Side-chain swaps in a nanobody against ribose-5-phosphate isomerase B

The target was ribose-5-phosphate isomerase B: MPNSYPPLKIALGSDHAGFELKERLKRRLVEEGYQCIDFGTDNPQSCDYPDFSFAVANAVASGKCDTGIVICGTGIGSSIAANKVQGVRCALCWNEYTARMARHHNDANVLALGARVIGAELAWEIVKVWLETPFSNDERHKRRVGKISAFEVSETKREEKAKC

The starting nanobody, numbered sequentially along its chain, was: EVQLVESGGGLVQPGGSLTLSCAASGSTSRPIASAWYRQAPGKKRELVAEIYQTGGTEYMDSVKGRFTISRDNAKNSVYLQMNSLRAEDTAVYYCAAYYRVDGSRRSEHWGQGTLVTVSS

Backbone model:
């Protein structure tokens, strides 16, 4: 059945620990017809996950990409870094249920994966569920997400006033 | 329902300029991205330029330095300034607007198109 929406633009990023998983996921995403923008890393040599997590998060926050996938060893550091970008709600997922709920209830827009925690086939199932699951638009979930967004804006304004 | 109306197309000589406009109505929110596409007879529709909600822009290679996408949020309008026009730029130009459905999904809306003909 044709998708009623345009193909998603997906930002990808990983450190060295996530490199092989990122490359495997990218290949399958391209085979499925998704547009991918890969922010690195492009080799398995040691690197710092925040560099790639920030690049992915900024691409999603700006509207250049619809969603993002960030990968490091556990996914934890990548999720922490991505969540520092205003407008990003990054969810670390380790199964289909957490991926579905992150999308359905939390309207998460960046997926974090731990390449040393989950196998490549499970990661693909998580990604499929993530991409297929819409936000519920349930009023209670909109309200709760809205509190996170409002807090985020208030912190930015406090920091701007403190610059002097 | 979101409606997009393009205007500003016409006949122009090579080396000339045109400004295309796309006015949006029927939405209470701003689009997260807007784009201009074009389609010449017998060819696939191709992305010409895109502007994101943050103001970032991207262009197809053949129009870089000649075309500029911009927007006026107060008028709910997007523009394509086309300079140094060439015969190869002859096409129907379409405006597209993308609205957030949720944090990871967008809807897509299209205008009817405006014809640009570059000819001696």
């Amino acid at each position: 059945m044709p998708n009623s929406y345009p193909p998603l633009k997906i930002a990808l990023g990983s450190d060295h620990a996530g490199f092989e998983l990122k490359e495997r996921l990218k290949r399958r995403l391209v085979e499925e017809g998704y547009q991918c923008i890969d922010f690195g890393t492009d080799n398995p040599q040691s690197c710092d996950y925040p560099d790639f997590s920030f690049a992915v998060a900024n691409a999603v926050a700006s509207g250049k990409c619809d969603t993002g996938i960030v990968i490091c060893g556990t996914g934890i550091g990548s999720s922490i870094a991505a969540n520092k970008v205003q407008g990003v709600r990054c969810a670390l997922c380790w199964n289909e249920y957490t991926a579905r709920m992150a999308r359905h209830h939390n309207d998460a827009n960046v997926l974090a994966l731990g390449a040393r925690v989950i196998g490549a086939e499970l990661a693909w199932e998580i990604v499929k569920v993530w991409l297929e699951t819409p936000f519920s638009n349930d009023e209670r979930h909109k309200r709760r997400v809205g509190k996170i967004s409002a807090f985020e804006v208030s912190e930015t304004k406090r920091e701007e006033k403190a610059k002097c | 329902e979101v409606q997009l109306v393009e205007s500003g197309g016409g006949l122009v000589q090579p080396g000339g300029s045109l400004t295309l406009s796309c006015a949006a109505s029927g939405s209470t929110s701003r689009p997260i991205a807007s784009a201009w596409y074009r389609q010449a007879p017998g060819k696939k529709r191709e992305l010409v330029a895109e502007i994101y909600q943050t103001g970032g822009t991207e262009y197809m290679d053949s129009v870089k330095g000649r075309f500029t996408i911009s927007r006026d949020n107060a008028k709910n309008s997007v523009y394509l300034q086309m300079n140094s026009l060439r015969a190869e730029d002859t096409a129907v130009y379409y405006c597209a607007a993308y609205y957030r459905v949720d944090g990871s999904r967008r809807s897509e809306h299209w205008g009817q198109g405006t014809l640009v003909t570059v000819s001696s």

All structures and binding effects described here were predicted by computation, and none was measured.

Step 1. R105->D reversed the charge of a binder CDR3 arginine that lay against target P134. The predicted interaction between the target and the variant suffered, and the starting design remained the current lead. The variant could not be placed reliably, so its contacts were unknown. Aspartate may have been too short to cover the proline ring as arginine had.

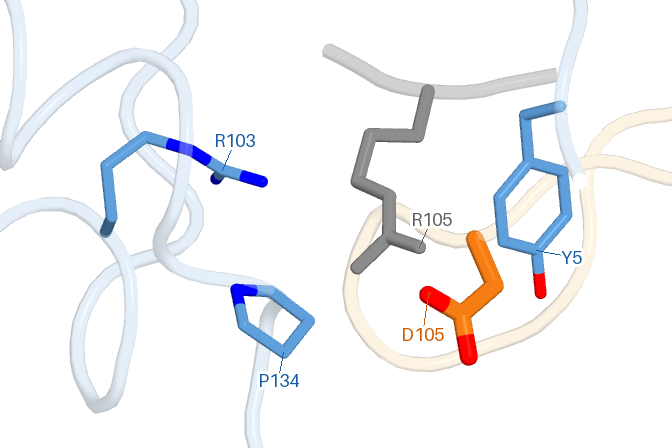
R105->D overlaid on the earlier pose near target Y5, R103 and P134, with the old side chain gray, the new one orange and target residues blue. Throughout, dashed lines are the polar contacts of just the one model drawn; some don't hold up in repeat predictions, and the text doesn't count them.

Step 2. Y52->N replaced a tyrosine in the binder's CDR2 that rested on target loop residues G63 and K64. The variant's predicted affinity sank below that of the current lead. No dependable pose emerged. Glycine leaves the target backbone exposed, and a broad aromatic ring probably covered it better than a small amide could.

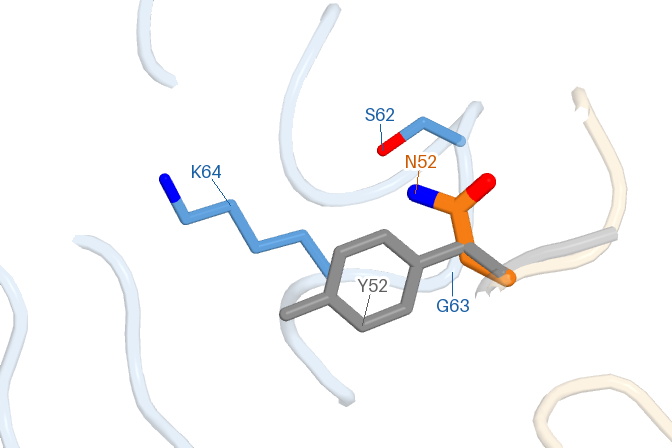
Y52->N overlaid on the earlier pose beside target S62, G63 and K64.

Step 3. R105->S put a small, neutral residue in place of the binder arginine on target P134. Here the swap lowered predicted binding. The variant's position was uncertain, but since serine and aspartate both fell short, losing arginine's length or positive charge was a likelier cause than added negative charge alone.

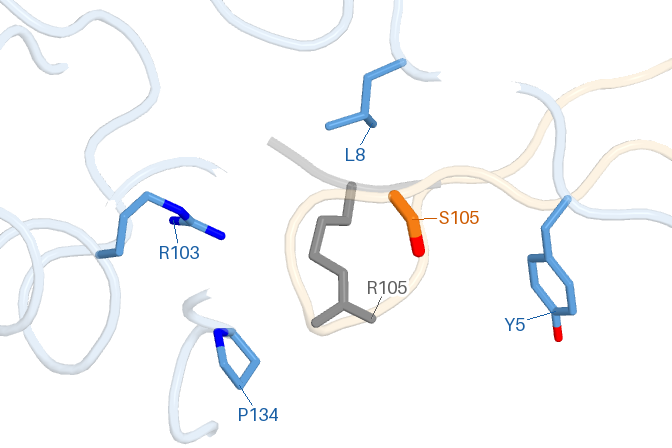
R105->S near target Y5, L8, R103 and P134.

Step 4. R106->Y removed a binder CDR3 arginine that hydrogen-bonded to the backbone of target G63 and lay against target D66 in a salt bridge. The modelled interaction with the target weakened. No trustworthy structure was obtained, although a neutral tyrosine could not have kept the charge pairing with D66.

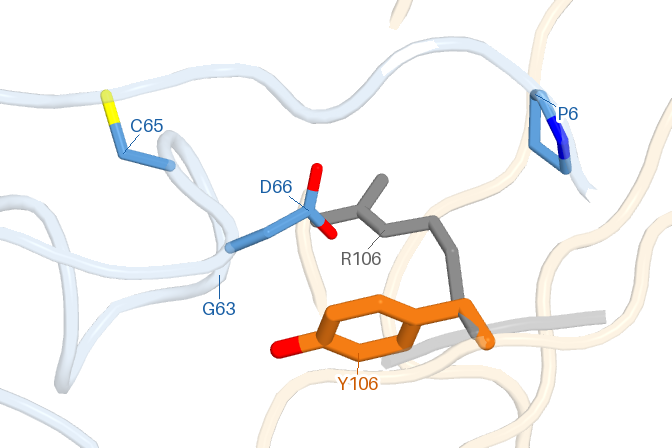
R106->Y overlaid on the earlier pose near target P6, G63, C65 and D66.

Step 5. E50->M + Y98->V changed the binder's CDR2 glutamate, salt-bridged to target K9, and a CDR3 tyrosine that leaned on target P6. The variant's expected affinity fell below the current lead's. Its contacts could not be established. Loss of the charge pair, reduced cover of the proline, or both could have been responsible.

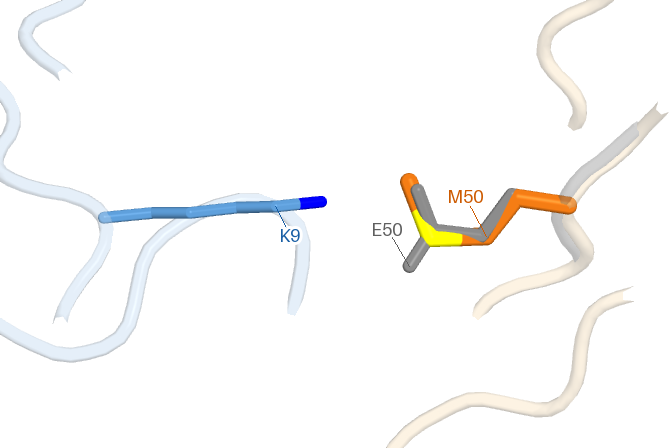
E50->M overlaid on the earlier pose beside target K9.

Step 6. I32->R replaced a binder CDR1 isoleucine that only grazed target G63. Here the swap raised predicted binding, and the variant became the current lead. R32 hydrogen-bonded to the backbone of target V60 and C65, suggesting that a long donor side chain suited this loop's carbonyl groups. The pose shifted, giving binder T54 a backbone hydrogen bond with target S62. The gain came even though binder R100 approached the like-charged target R103 and binder D102 lost its bonds to target R103 and F135, while also moving away from the acidic target D107.

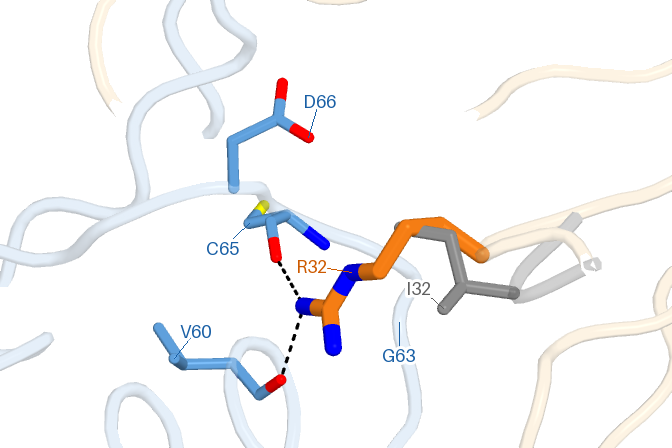
I32->R beside target V60, G63, C65 and D66.

Step 7. Y52->D + E108->N altered two binder loops. Y52 had covered target S62, G63 and K64, while E108 in CDR3 had hydrogen-bonded with target N3 and S4 and touched P6. The computed interaction suffered greatly, and no reliable pose was found. Loss of the ring at position 52 fitted step 2, but the two swaps' effects could not be separated.

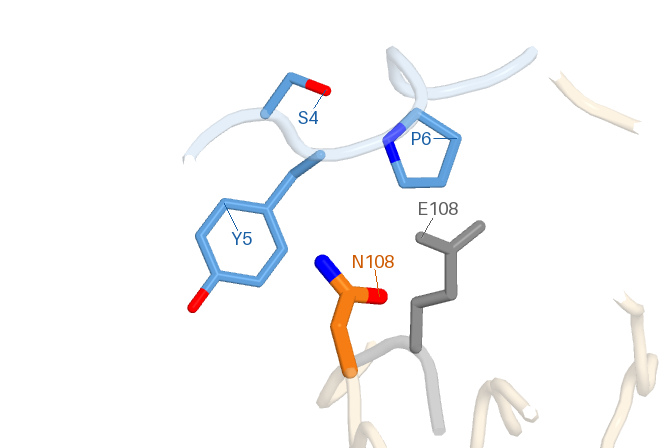
E108->N near target S4, Y5 and P6.

Step 8. S104->I + R106->G changed the binder's CDR3. S104 had only brushed target L8, L131 and E132, whereas R106 had contacted target P6, paired with D66 and sat near the like-charged K9. The variant's predicted affinity rose above the current lead's, and both swaps were carried forward. I104 nestled against target T67, R103 and N109, and G106 scarcely reached target Y5. In a shifted pose, binder R32 traded its bonds to target V60 and C65 for one to the G63 backbone and a salt bridge with D66. The added packing, with R32 taking over D66, plausibly outweighed the lost arginine, though neither swap was tested alone.

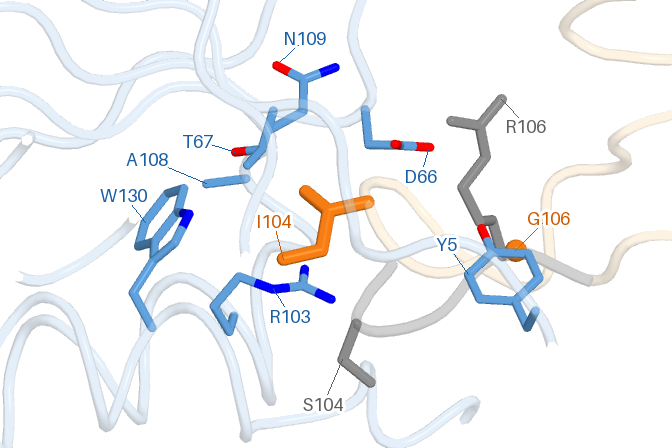
S104->I + R106->G near target Y5, D66, T67, R103 and N109, with the old binder overlaid on the new pose.

Step 9. R32->N + D102->K replaced the binder arginine engaging target G63 and D66, along with a CDR3 aspartate. In the current lead, D102 again formed a salt bridge with target R103, lay near D107, and both touched F135 and hydrogen-bonded to its backbone. Here the pair sharply lowered predicted binding. The complex could not be modelled with confidence. Both salt bridges were presumably lost, and lysine may have been repelled by target R103.

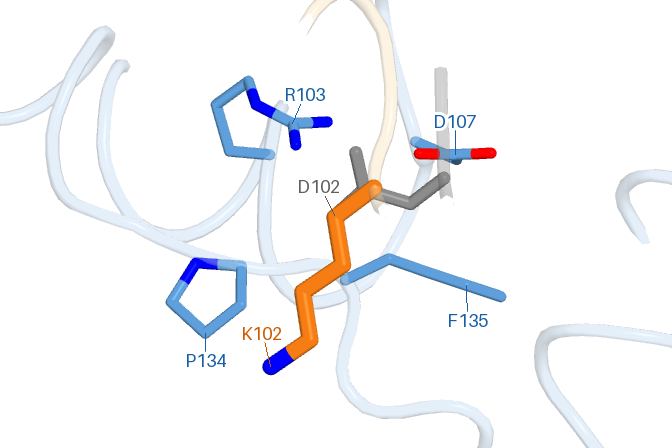
D102->K overlaid on the earlier pose near target R103, D107, P134 and F135.

Step 10. Y52->G + E108->R removed the binder ring covering target G63 and K64 and reversed the charge of a residue resting on target Y5 and P6. The predicted interaction deteriorated severely. G52 made no stable contact, while R108 still touched Y5. The binder shifted, pairing its R100 with target D66 but losing the contacts of T54 with target S62 and E58 with target K64. The tyrosine may therefore have helped seat CDR2.

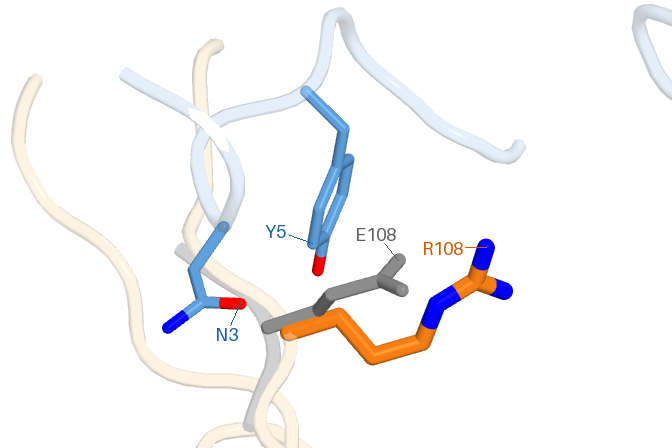
E108->R near target N3 and Y5, with the old binder overlaid on the new pose.

Step 11. D102->S + G103->M changed the binder aspartate held by target R103 and F135 and the adjacent glycine, whose backbone hydrogen-bonded to target D107. The variant's expected affinity dropped far below the current lead's. No credible placement emerged. Serine lacked the charge for the salt bridge, and methionine may have crowded or stiffened the loop.

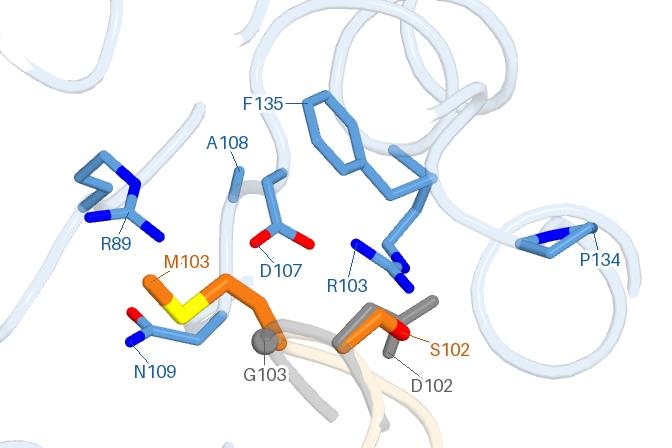
D102->S + G103->M overlaid on the earlier pose near target R103, D107, N109 and F135.

Step 12. T54->D + G106->R changed a binder CDR2 threonine that touched target S62 and shared a backbone hydrogen bond with it, and restored arginine where glycine had skimmed target Y5. The modelled interaction benefited, making this variant the current lead. D54 kept the threonine's contacts. R106 hydrogen-bonded to the backbone of target P6 and P7, lay against L8 and formed a salt bridge with D66. Binder R45, I104 and W110 gained contacts with target S4, W130 and P6, respectively, while binder E108 left P6. The contacts pointed toward the arginine, but its contribution was not isolated.

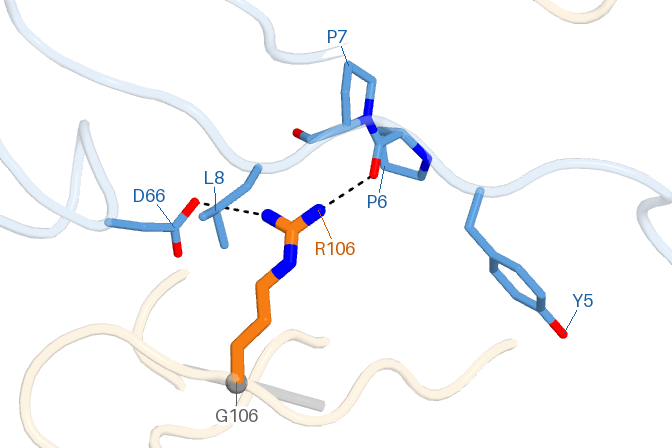
G106->R among target Y5, P6, P7, L8 and D66.

Step 13. D102->S + I104->P replaced the binder's partner for target R103 and F135, together with the isoleucine lodged against target T67, R103, N109 and W130. Here the swaps greatly reduced computed binding. The pose was left unresolved. Beyond the lost charge pair, proline would have offered less packing surface and might have distorted CDR3.

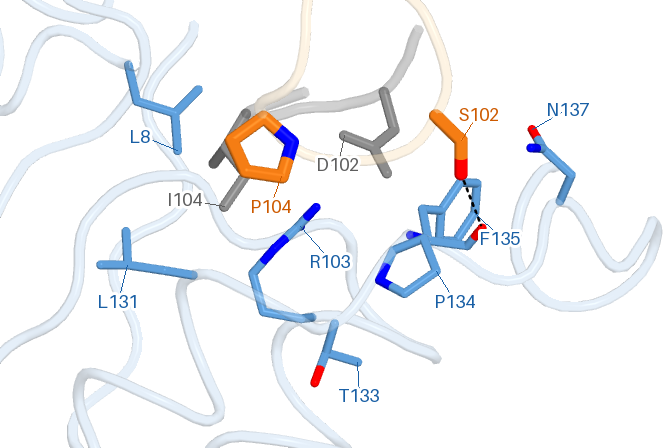
D102->S + I104->P near target L8, R103, L131, P134 and F135.

Step 14. R32->K + D102->F exchanged the binder arginine at target G63 and D66 and the aspartate at target R103 and F135. The variant's predicted affinity sank far below the current lead's, with no dependable structure to inspect. Lysine kept the charge but had fewer hydrogen-bonding options, and phenylalanine could form no salt bridge. Whether lysine alone would have been tolerated remained open.

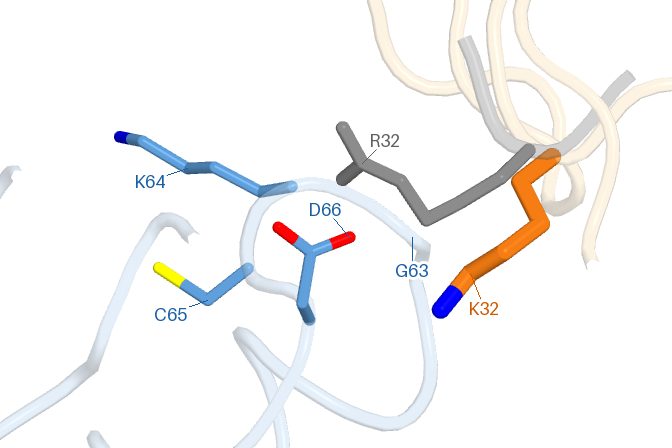
R32->K beside target G63, K64, C65 and D66.

Step 15. Y52->S + G103->Q shrank the binder residue over target G63 and K64 and added a side chain to the glycine bonded to target D107. The predicted interaction suffered heavily. S52 held no lasting contact, and binder Q53 and R45 lost hydrogen bonds to target S62 and S4, respectively. Q103 kept the backbone bond, packed against target D107 and N109, and hydrogen-bonded to N109. These and other new contacts apparently could not offset the losses.

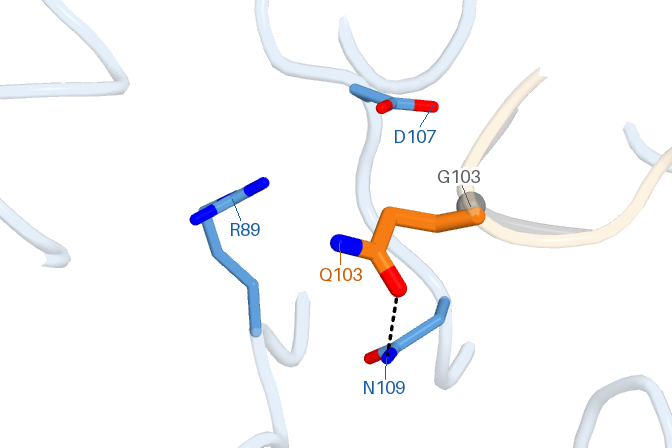
G103->Q near target R89, D107 and N109.

Step 16. Y52->S alone removed the binder ring from target G63 and K64. Here the single swap lowered predicted binding steeply. S52 made only glancing contact with G63, binder R32 stopped packing against that glycine, and binder Q53 lost its backbone bond with target S62. The tyrosine thus seemed to support its neighbours' contacts as well as its own, and its removal could have accounted for step 15 without any harm from glutamine.

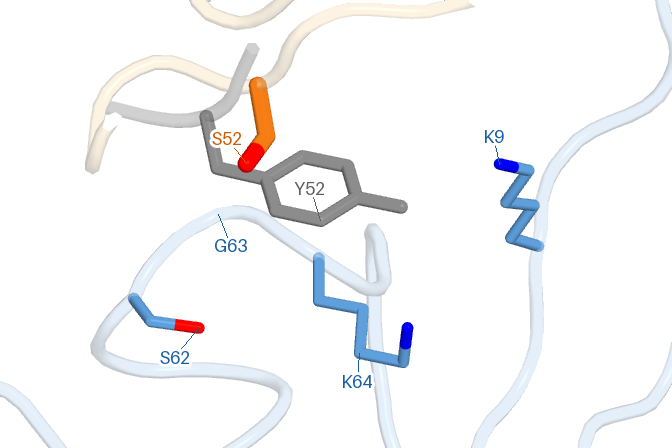
Y52->S near target K9, S62, G63 and K64.

Step 17. R100->Y + R106->Y replaced two binder CDR3 arginines. R100 had lightly touched target V60, A61 and G63, while R106 had engaged target P6, P7, L8 and D66. The variant's computed affinity fell far below the current lead's. Y100 remained peripheral. Y106 lay against P6 and D66 and bonded to the P7 backbone, but the salt bridge was gone, as were hydrogen bonds from binder R45 and D54. The lost charge at position 106 was a plausible cause, consistent with step 4, although R100->Y may have contributed.

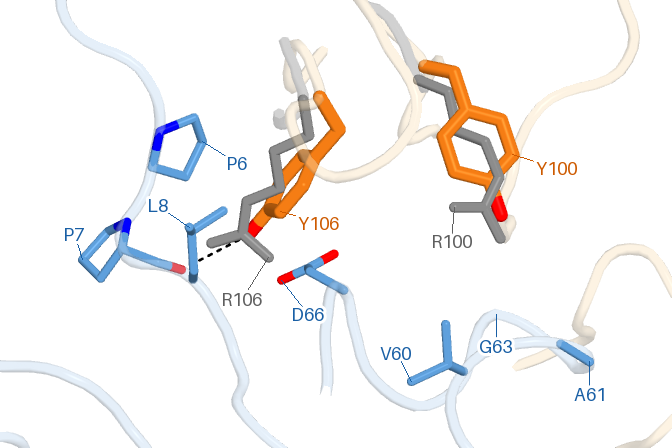
R100->Y + R106->Y near target P6, P7, V60, G63 and D66.

The best design overall came from step 12 and carried I32->R + T54->D + S104->I, with R106 restored. Its predicted binding was far better than the starting design's, and its interface was modelled with moderate confidence.

Its sequence was: EVQLVESGGGLVQPGGSLTLSCAASGSTSRPRASAWYRQAPGKKRELVAEIYQDGGTEYMDSVKGRFTISRDNAKNSVYLQMNSLRAEDTAVYYCAAYYRVDGIRRSEHWGQGTLVTVSS

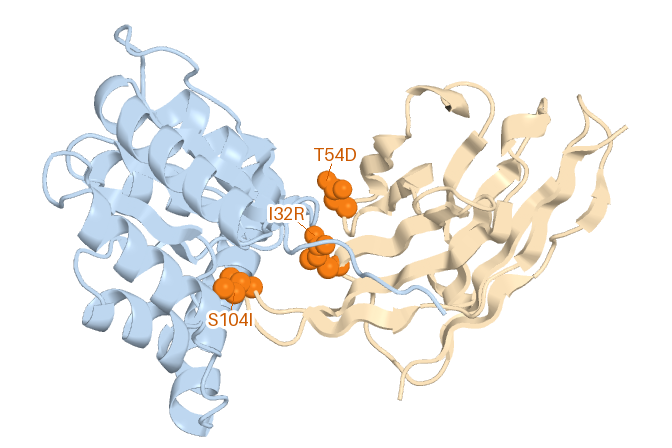
The final complex, with the target pale blue, the binder pale orange and side chains differing from the start shown as orange spheres.

The predictions favored a binder that gripped the target loop from G63 to D66. The clearest evidence, from single swaps, supported arginine at binder position 32, offering hydrogen bonds to the loop backbone, and tyrosine at 52, covering target G63 and K64. Arginine was also preferred at binder 105, against target P134, and at 106, where it linked target D66 to the N-terminal segment.

Paired swaps gave less direct support for a branched hydrophobic residue at binder 104, against target T67, R103, N109 and W130, and for acidic residues at binder 102 and 50, facing target R103 and K9. The separate value of binder D54, Y98, G103 and E108 was not established. The predictions disfavored small residues at binder 52 and 105, tyrosine at 106, and every combination that removed D102, and extra contacts elsewhere did not make up for losing Y52.